# Reading the mutations in a minibinder against a Vsr endonuclease

The target was the very short patch repair endonuclease from Bacteroidota.

Target sequence: MDNLTPEQRRKNMQAIKSTATKDEVRIAKALWQLGYRYRKNNKKVFGKPDLTFAKYKIAIFIDSEFFHGKDWDLNQERIKSNREYWIPKIERNRKRDAEVNAYLISEEWKVIRFWSKEIQKELDTCLLKVQSEIEFSKSKSEGK

Starting binder: SETEALRRRFEELFERVQSLPPSERRRAEQRLVDFMAEALIEVQERDGNRGARPMAKVAARLIREFYQ

Structure prediction before any mutation:
């Protein structure tokens, strides 16, 4: 529901960021406990991935479904209030996400984007995806 | 090659989007961005990062131009 005042809108934005931070921490902690080492919030990589494995050139983003427009054709219609604010903002985020993905792929990074709810509900599957990409990267380098 | 054909298709569609009336451009831009993103994922999975790189360079450039 988005019939909020400007102040309430700022608070909602902060809450969305805080939830994404909790999910980022959850997967980061699990990876660390499994023995993986990464950089968090790497500003040196285009798009500032939430987690990076520089050795394997893997960039990981944790995206909230609302802010990044999951199922956008459907969910755009579900925004009932402040559409002039939200629709352009979410579309800008979607374009930015696609630009970041394309740029990183062009620099030979593997880009992984997890939805926040995937982290919340299917963490083990997310971990397996990251592990699989690390093992694939290792197998490509073993030709020497 | 299929990669070169798809690369040309990205550029053709970009030009068509840019020629649309402003009222139609927003939706067409989103559709093209989604198409390029999906195509890059498929090429990356099939041919790896090296195979996807030429397409990714074009897509990154074209998407950036929508912000200009």
């Amino acid at each position: 529901m988005d019939n909020l005042t400007p102040e309430q809108r700022r608070k909602n934005m902060q809450a969305i960021k805080s939830t994404a931070t909790k999910d980022e921490v959850r997967i980061a902690k699990a990876l660390w406990q499994l023995g993986y080492r990464y950089r968090k919030n790497n500003k040196k990589v285009f798009g500032k991935p939430d987690l990076t494995f520089a050795k394997y050139k893997i960039a990981i983003f944790i995206d909230s479904e609302f802010f990044h427009g999951k199922d956008w054709d459907l969910n755009q219609e579900r925004i009932k209030s402040n559409r002039e604010y939200w629709i352009p903002k979410i579309e800008r985020n979607r374009k930015r996400d696609a630009e970041v993905n394309a740029y990183l792929i062009s620099e030979e990074w593997k880009v992984i984007r997890f939805w926040s709810k995937e982290i919340q509900k299917e963490l083990d599957t997310c971990l397996l995806k990251v592990q699989s990409e690390i093992e694939f990267s290792k197998s490509k380098s073993e030709g020497k | 090659s299929e990669t070169e054909a798809l690369r040309r298709r990205f550029e053709e569609l970009f030009e068509r989007v840019q020629s649309l009336p402003p009222s139609e451009r927003r939706r067409a831009e989103q559709r093209l961005v989604d198409f390029m993103a999906e195509a890059l994922i498929e090429v990356q999975e099939r041919d790896g990062n090296r195979g996807a790189r030429p397409m990714a360079k074009v897509a990154a450039r074209l998407i950036r131009e929508f912000y200009q």

All structures and outcomes here were computed by a structure prediction model, so real binding may differ.

## Trial 1: Q44Y

Gln44, in the binder's second helix, rested against the target's Ile105. Replacing it with tyrosine was predicted to weaken binding greatly, and the starting design remained the current lead. The variant could not be placed reliably on the target. A rigid aromatic ring may fit poorly where a slender, flexible amide had been.

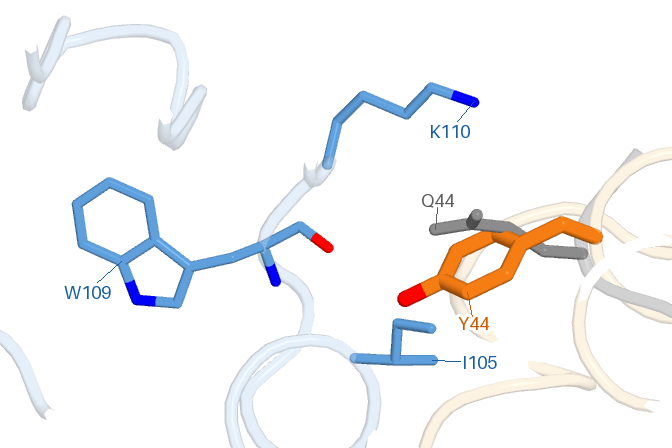
Q44Y overlaid on the earlier pose near target Ile105, Trp109 and Lys110, with the old side chain gray, the new one orange and target residues blue. These views use one predicted model apiece and draw its polar contacts as dashes; a bond that most other predictions lack is treated as absent in the text.

## Trial 2: L40M

Leu40, a turn earlier in the same helix, lay against the target's Ala102. Methionine ranked worse and was dropped. Its binding mode was uncertain, but since both residues are hydrophobic, shape was the likelier problem: a longer, unbranched chain may settle less well against a small alanine.

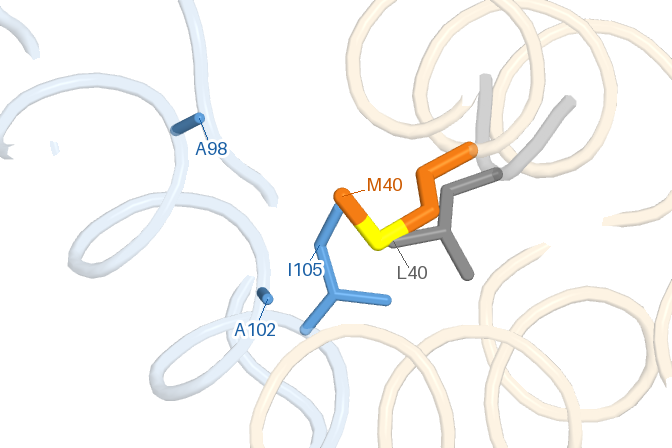
L40M beside target Ala98, Ala102 and Ile105.

## Trial 3: R53Q and A56Y

Both mutations were in the binder's third helix. Arg53 leaned on the target's Ser106, hydrogen-bonded to its backbone and formed a salt bridge with Glu108, while the binder's Ala56 sat against target Ile105 and Ser106.

The pair was predicted to be very damaging and was discarded. No dependable complex emerged. Tyrosine could have crowded the target helix, although this trial alone could not separate the two mutations.

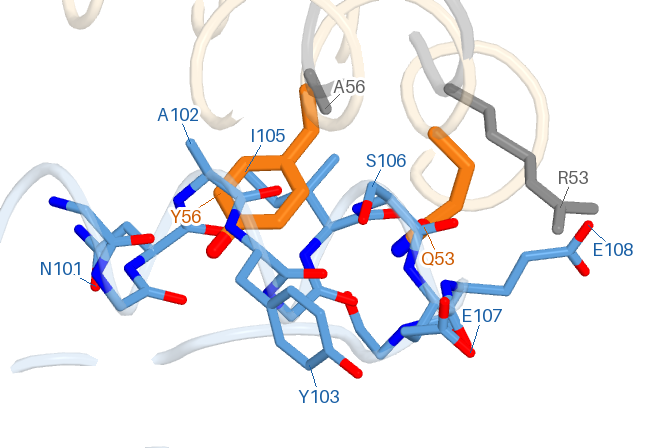
R53Q and A56Y overlaid on the earlier pose, along the target stretch from Glu99 to Trp109.

## Trial 4: A37T and N49V

The binder's Ala37 had no consistent contact with the target. Its Asn49, early in the third helix, touched target Glu108 and hydrogen-bonded to the backbone of Glu108 and Trp109.

Together these mutations were predicted to strengthen binding greatly, and the variant became the current lead. Thr37 only grazed target Ala98 and Asn101, whereas Val49 nestled against Ile105, Glu108, Trp109 and Lys110. Nearby, the binder's Gln44 gained contact with target Lys110 and a hydrogen bond to the Val111 backbone, and its Glu45 formed a salt bridge with Lys110. Binder Val33 lost its packing against target Lys95.

Valine may suit the nonpolar parts of this patch, letting its neighbours settle closer. Neither mutation was tested alone, however, so the credit belongs to the pair.

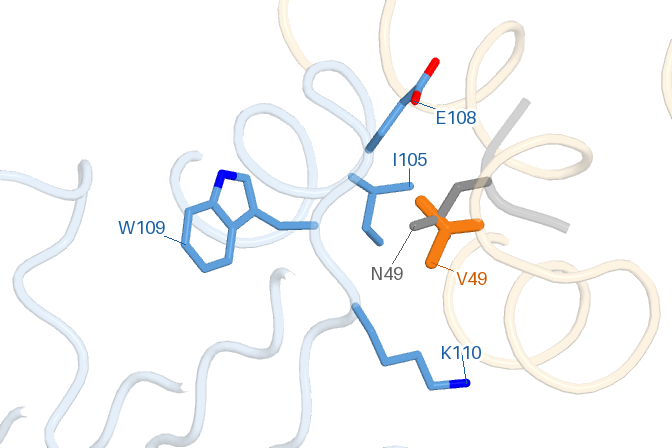
N49V among target Ile105, Glu108, Trp109 and Lys110.

## Trial 5: A56F

In the current lead, Ala56 was tucked against the target's Ala102, Ile105 and Ser106. Phenylalanine ranked far worse and was not kept. The model found no convincing arrangement for the complex. This time position 56 changed alone, which suggested that the helices approach too closely here to admit a ring.

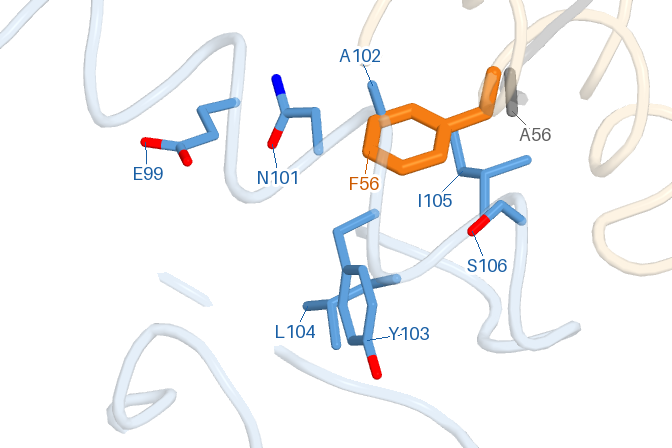
A56F overlaid on the earlier pose near target Ala102, Ile105 and Ser106.

## Trial 6: D34T

Asp34, in the binder's second helix, formed a salt bridge with the target's Arg94. The change to threonine was predicted to be advantageous and joined the current lead.

Thr34 held Arg94 through a hydrogen bond instead. The binder's Gln30 also gained contact with target Trp72 and a hydrogen bond to the Glu91 backbone. A neutral hydroxyl apparently satisfied the arginine well enough, and may have let this end of the helix seat better.

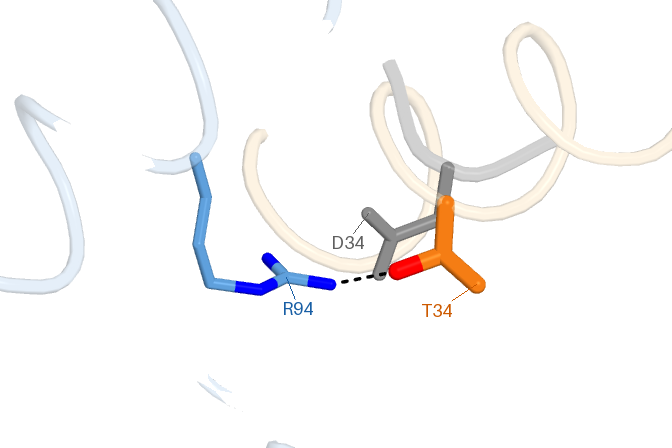
D34T next to target Arg94.

## Trial 7: V33I

The binder's Val33 now lay against the target's Lys95 again. Isoleucine left predicted binding about the same, so valine stayed. Ile33 met the same lysine, and its extra carbon seemed to find nothing further to cover.

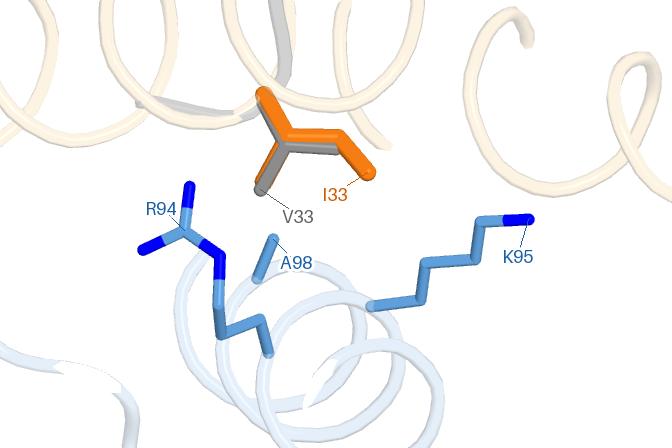
V33I near target Arg94, Lys95 and Ala98.

## Trial 8: I41F

Ile41, in the binder's second helix, only brushed Val111 on a target strand. With phenylalanine the design ranked better and became the current lead.

The ring reached target Asn101, Val111 and Arg113. It probably filled space that isoleucine had left open between the target's helix and strand. Aromatic rings suit such surroundings, since they can lie against both a hydrophobic side chain and the flat groups of asparagine and arginine.

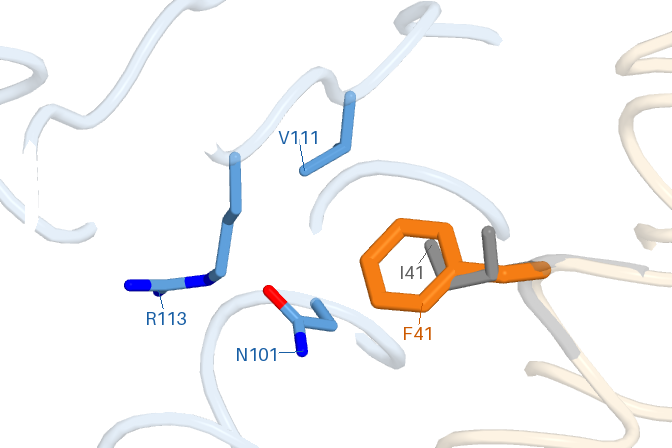
I41F with target Asn101, Val111 and Arg113.

## Trial 9: R53Y and A56L

The binder's Arg53 still engaged target Ser106 and Glu108, and its Ala56 still faced Ala102, Ile105 and Ser106. A large weakening of binding was predicted for the double mutant, which was set aside.

Its position on the target was unresolved. Tyr53 may have contributed, but every enlargement of residue 56 had now coincided with a large loss, hinting that even leucine was too big.

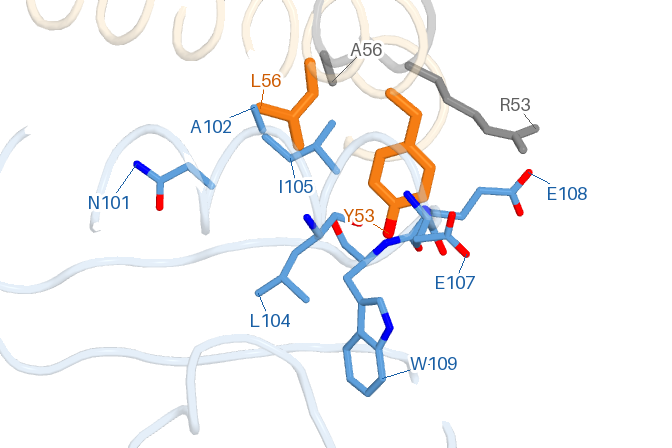
R53Y and A56L overlaid on the earlier pose near target Ala102, Ile105 and Glu108.

## Trial 10: R50L

Arg50, in the binder's third helix, also formed a salt bridge with the target's Glu108. Leucine was predicted to be severely damaging, and the current lead stood. There was no trustworthy complex to inspect. A hydrophobic side chain may be unsuitable at this polar spot, and the result did not establish that the salt bridge itself was needed.

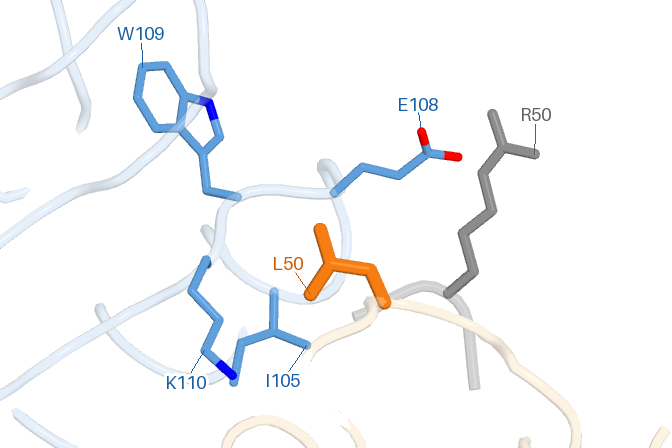
R50L overlaid on the earlier pose near target Ile105, Glu108, Trp109 and Lys110.

## Trial 11: R53I and Y67H

This trial altered Arg53, the binder's partner for target Ser106 and Glu108, along with Tyr67 in the binder's tail. The tyrosine hydrogen-bonded to target Glu99 and the backbone of Arg96.

The pair was predicted to be tolerated, with no gain, and was not adopted. Ile53 still touched Ser106 and Glu108 but made no polar bonds, and His67 only skimmed target Lys95. The binder's Arg50 gained packing against Glu108. The lost bonds were seemingly dispensable, perhaps because water competes well for exposed polar groups.

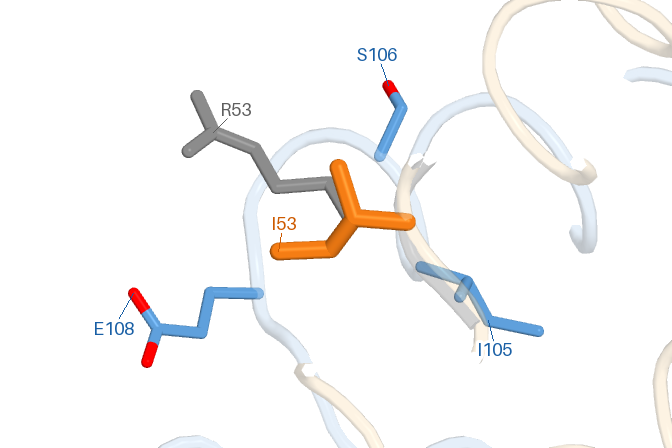
R53I beside target Ile105, Ser106 and Glu108.

## Trial 12: Y67S

Here the binder's Tyr67, with its hydrogen bonds to target Arg96 and Glu99, was changed alone. Serine ranked about level with the current lead, which was retained. Ser67 made no lasting contact with the target, reinforcing the inference that this tail position contributed little.

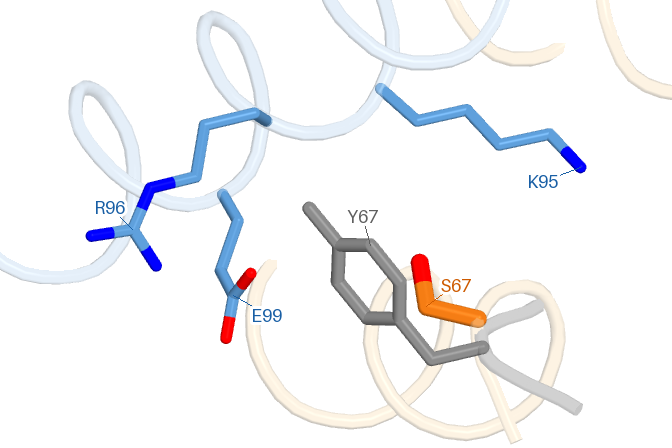
Y67S near target Lys95, Arg96 and Glu99.

## Trial 13: R8P

Arg8 sat in the binder's first helix, away from the target. Proline made no appreciable difference to predicted binding and was not carried forward. It did not reach the target either, though binder Tyr67 picked up contact with target Lys95. Proline usually disrupts helices, so this result should not be read as evidence that the fold would stay stable.

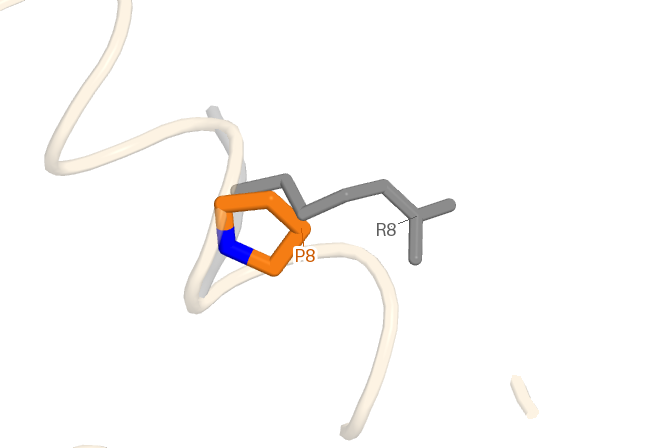
R8P, with no target residue close enough to be drawn.

## Trial 14: E29Y and R53Q

The binder's Glu29 lay along target Lys95 and formed a salt bridge with it, while its Arg53 had the usual contacts with Ser106 and Glu108. The variant ranked about the same, leaving the current lead in place.

Tyr29 lost touch with the target. Gln53 gave up the salt bridge but preserved the packing and the hydrogen bond to the Ser106 backbone. Elsewhere, binder Val33 gained contact with target Arg94, and binder Ile63 and Tyr67 with Lys95, while the binder's Gln30 and Tyr67 lost their hydrogen bonds to the target backbone. These shifts may have offset one another. Tolerance of glutamine here also made A56Y the likelier cause of the loss in trial 3.

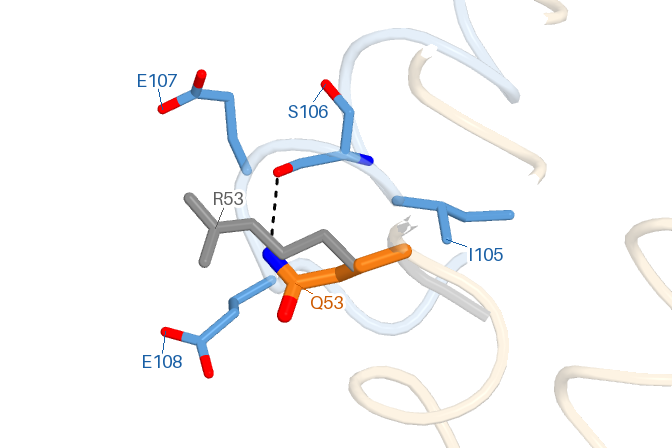
R53Q near target Ile105, Ser106, Glu107 and Glu108.

## Trial 15: Q44K

By now the binder's Gln44 lay against target Ile105 and Lys110 and hydrogen-bonded to the Val111 backbone. Lysine was predicted to weaken binding sharply and was rejected.

The model could not settle on a binding mode. Lysine would bring positive charge close to target Lys110, but neutral tyrosine had also fared badly on the starting design. The simplest shared explanation was that the site favors glutamine's size and amide group.

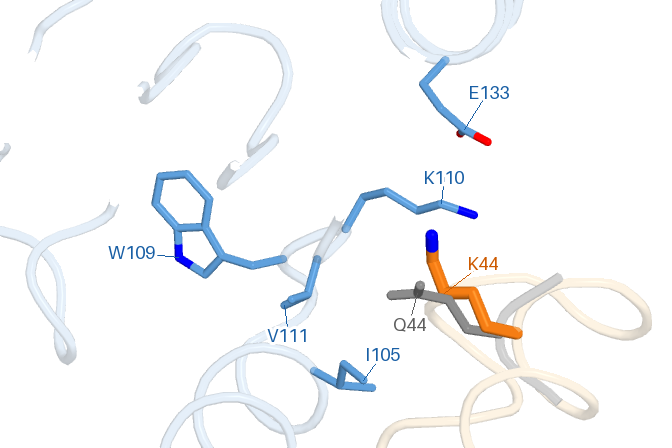
Q44K overlaid on the earlier pose near target Ile105, Lys110, Val111 and Glu133.

## Trial 16: V33I

This mutation was tried again with Phe41 present in the binder, where Val33 made only glancing contact with target Arg94, Lys95 and Ala98. Predicted binding was again essentially unchanged, and valine remained. Ile33 and binder Tyr67 both settled against Lys95, but covering more of a flexible surface lysine apparently offered little.

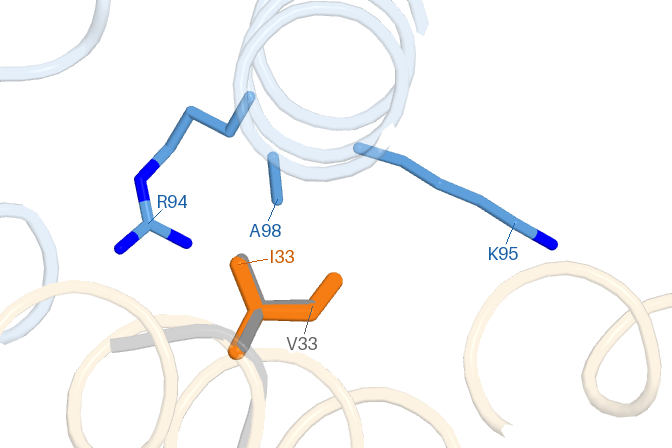
V33I alongside target Arg94, Lys95 and Ala98.

## Trial 17: A59M

Ala59, in the binder's third helix, was just within reach of the target's Ala102. Methionine was predicted to be tolerated without improving on the current lead, and was left out.

Met59 covered target Ala98 and Ala102, while binder Leu40 shifted from Ala102 to Asn101. The new side chain may simply have taken over surface that leucine already covered.

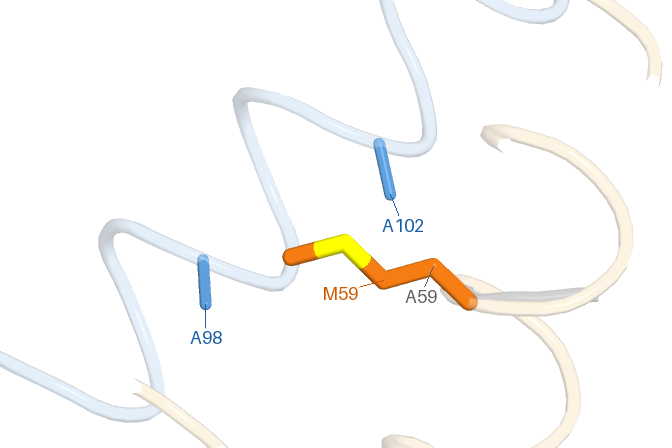
A59M against target Ala98 and Ala102.

## Trial 18: L40I and R50E

The binder's Leu40 rested on target Ala102, and its Arg50 paired with target Glu108. Changing both produced a similar ranking, so neither was kept.

Ile40 only grazed target Ile105. Glu50 formed a salt bridge with target Lys140, and binder Lys57 gained contact with target Ser106. The pairing with Glu108 was therefore replaceable in this combination. Position 50 may need a charged residue of either sign, although the contacts do not fully explain the contrast with leucine.

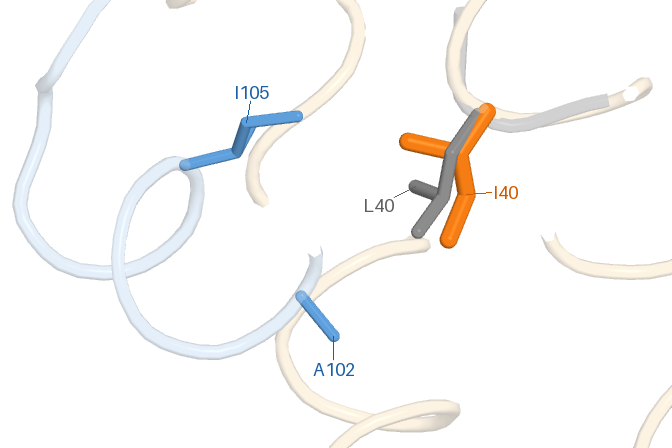
L40I near target Ala102 and Ile105.

## What the predictions favor against this target

The best design came from trial 8 and carried D34T, A37T, I41F and N49V. It ranked far better than the start and had a confidently predicted interface.

Final binder: SETEALRRRFEELFERVQSLPPSERRRAEQRLVTFMTEALFEVQERDGVRGARPMAKVAARLIREFYQ

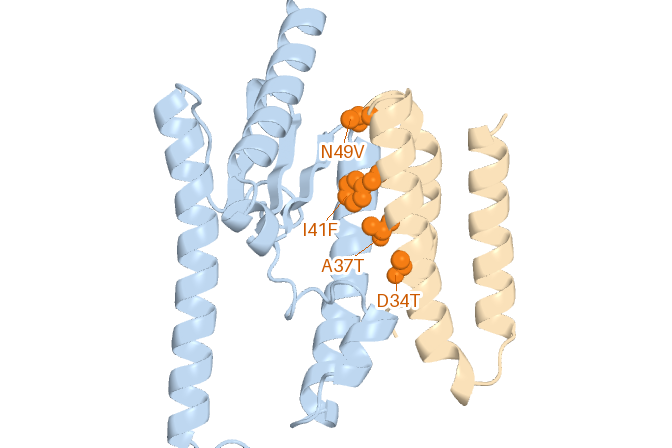
The final complex, with the target pale blue, the binder pale orange and side chains that differ from the start shown as orange spheres.

The predictions favored a close fit of the binder's second and third helices against the target helix running from Glu91 to Ser106, extending onto the adjoining loop and strand. On the binder, they favored a small alanine at 56, an aromatic ring at 41 beside target Val111 and Arg113, and glutamine at 44 to reach the strand backbone. Valine at 49, against target Glu108 through Lys110, was favored together with threonine at 37. Threonine at 34 was preferred to aspartate opposite target Arg94.

Binder position 40 did best with leucine, or isoleucine alongside Glu50, and position 50 appeared to need charge. Positions 29, 33, 53, 59 and 67 accepted substitutions without benefit. The binder's Arg26, Arg27, Arg31 and Glu45 formed salt bridges, but their importance went untested.

The changes to avoid were bulk at 56, tyrosine or lysine at 44, leucine at 50 and methionine at 40. Overall, the predictions rewarded a well-fitting shape more consistently than the preservation of any particular salt bridge.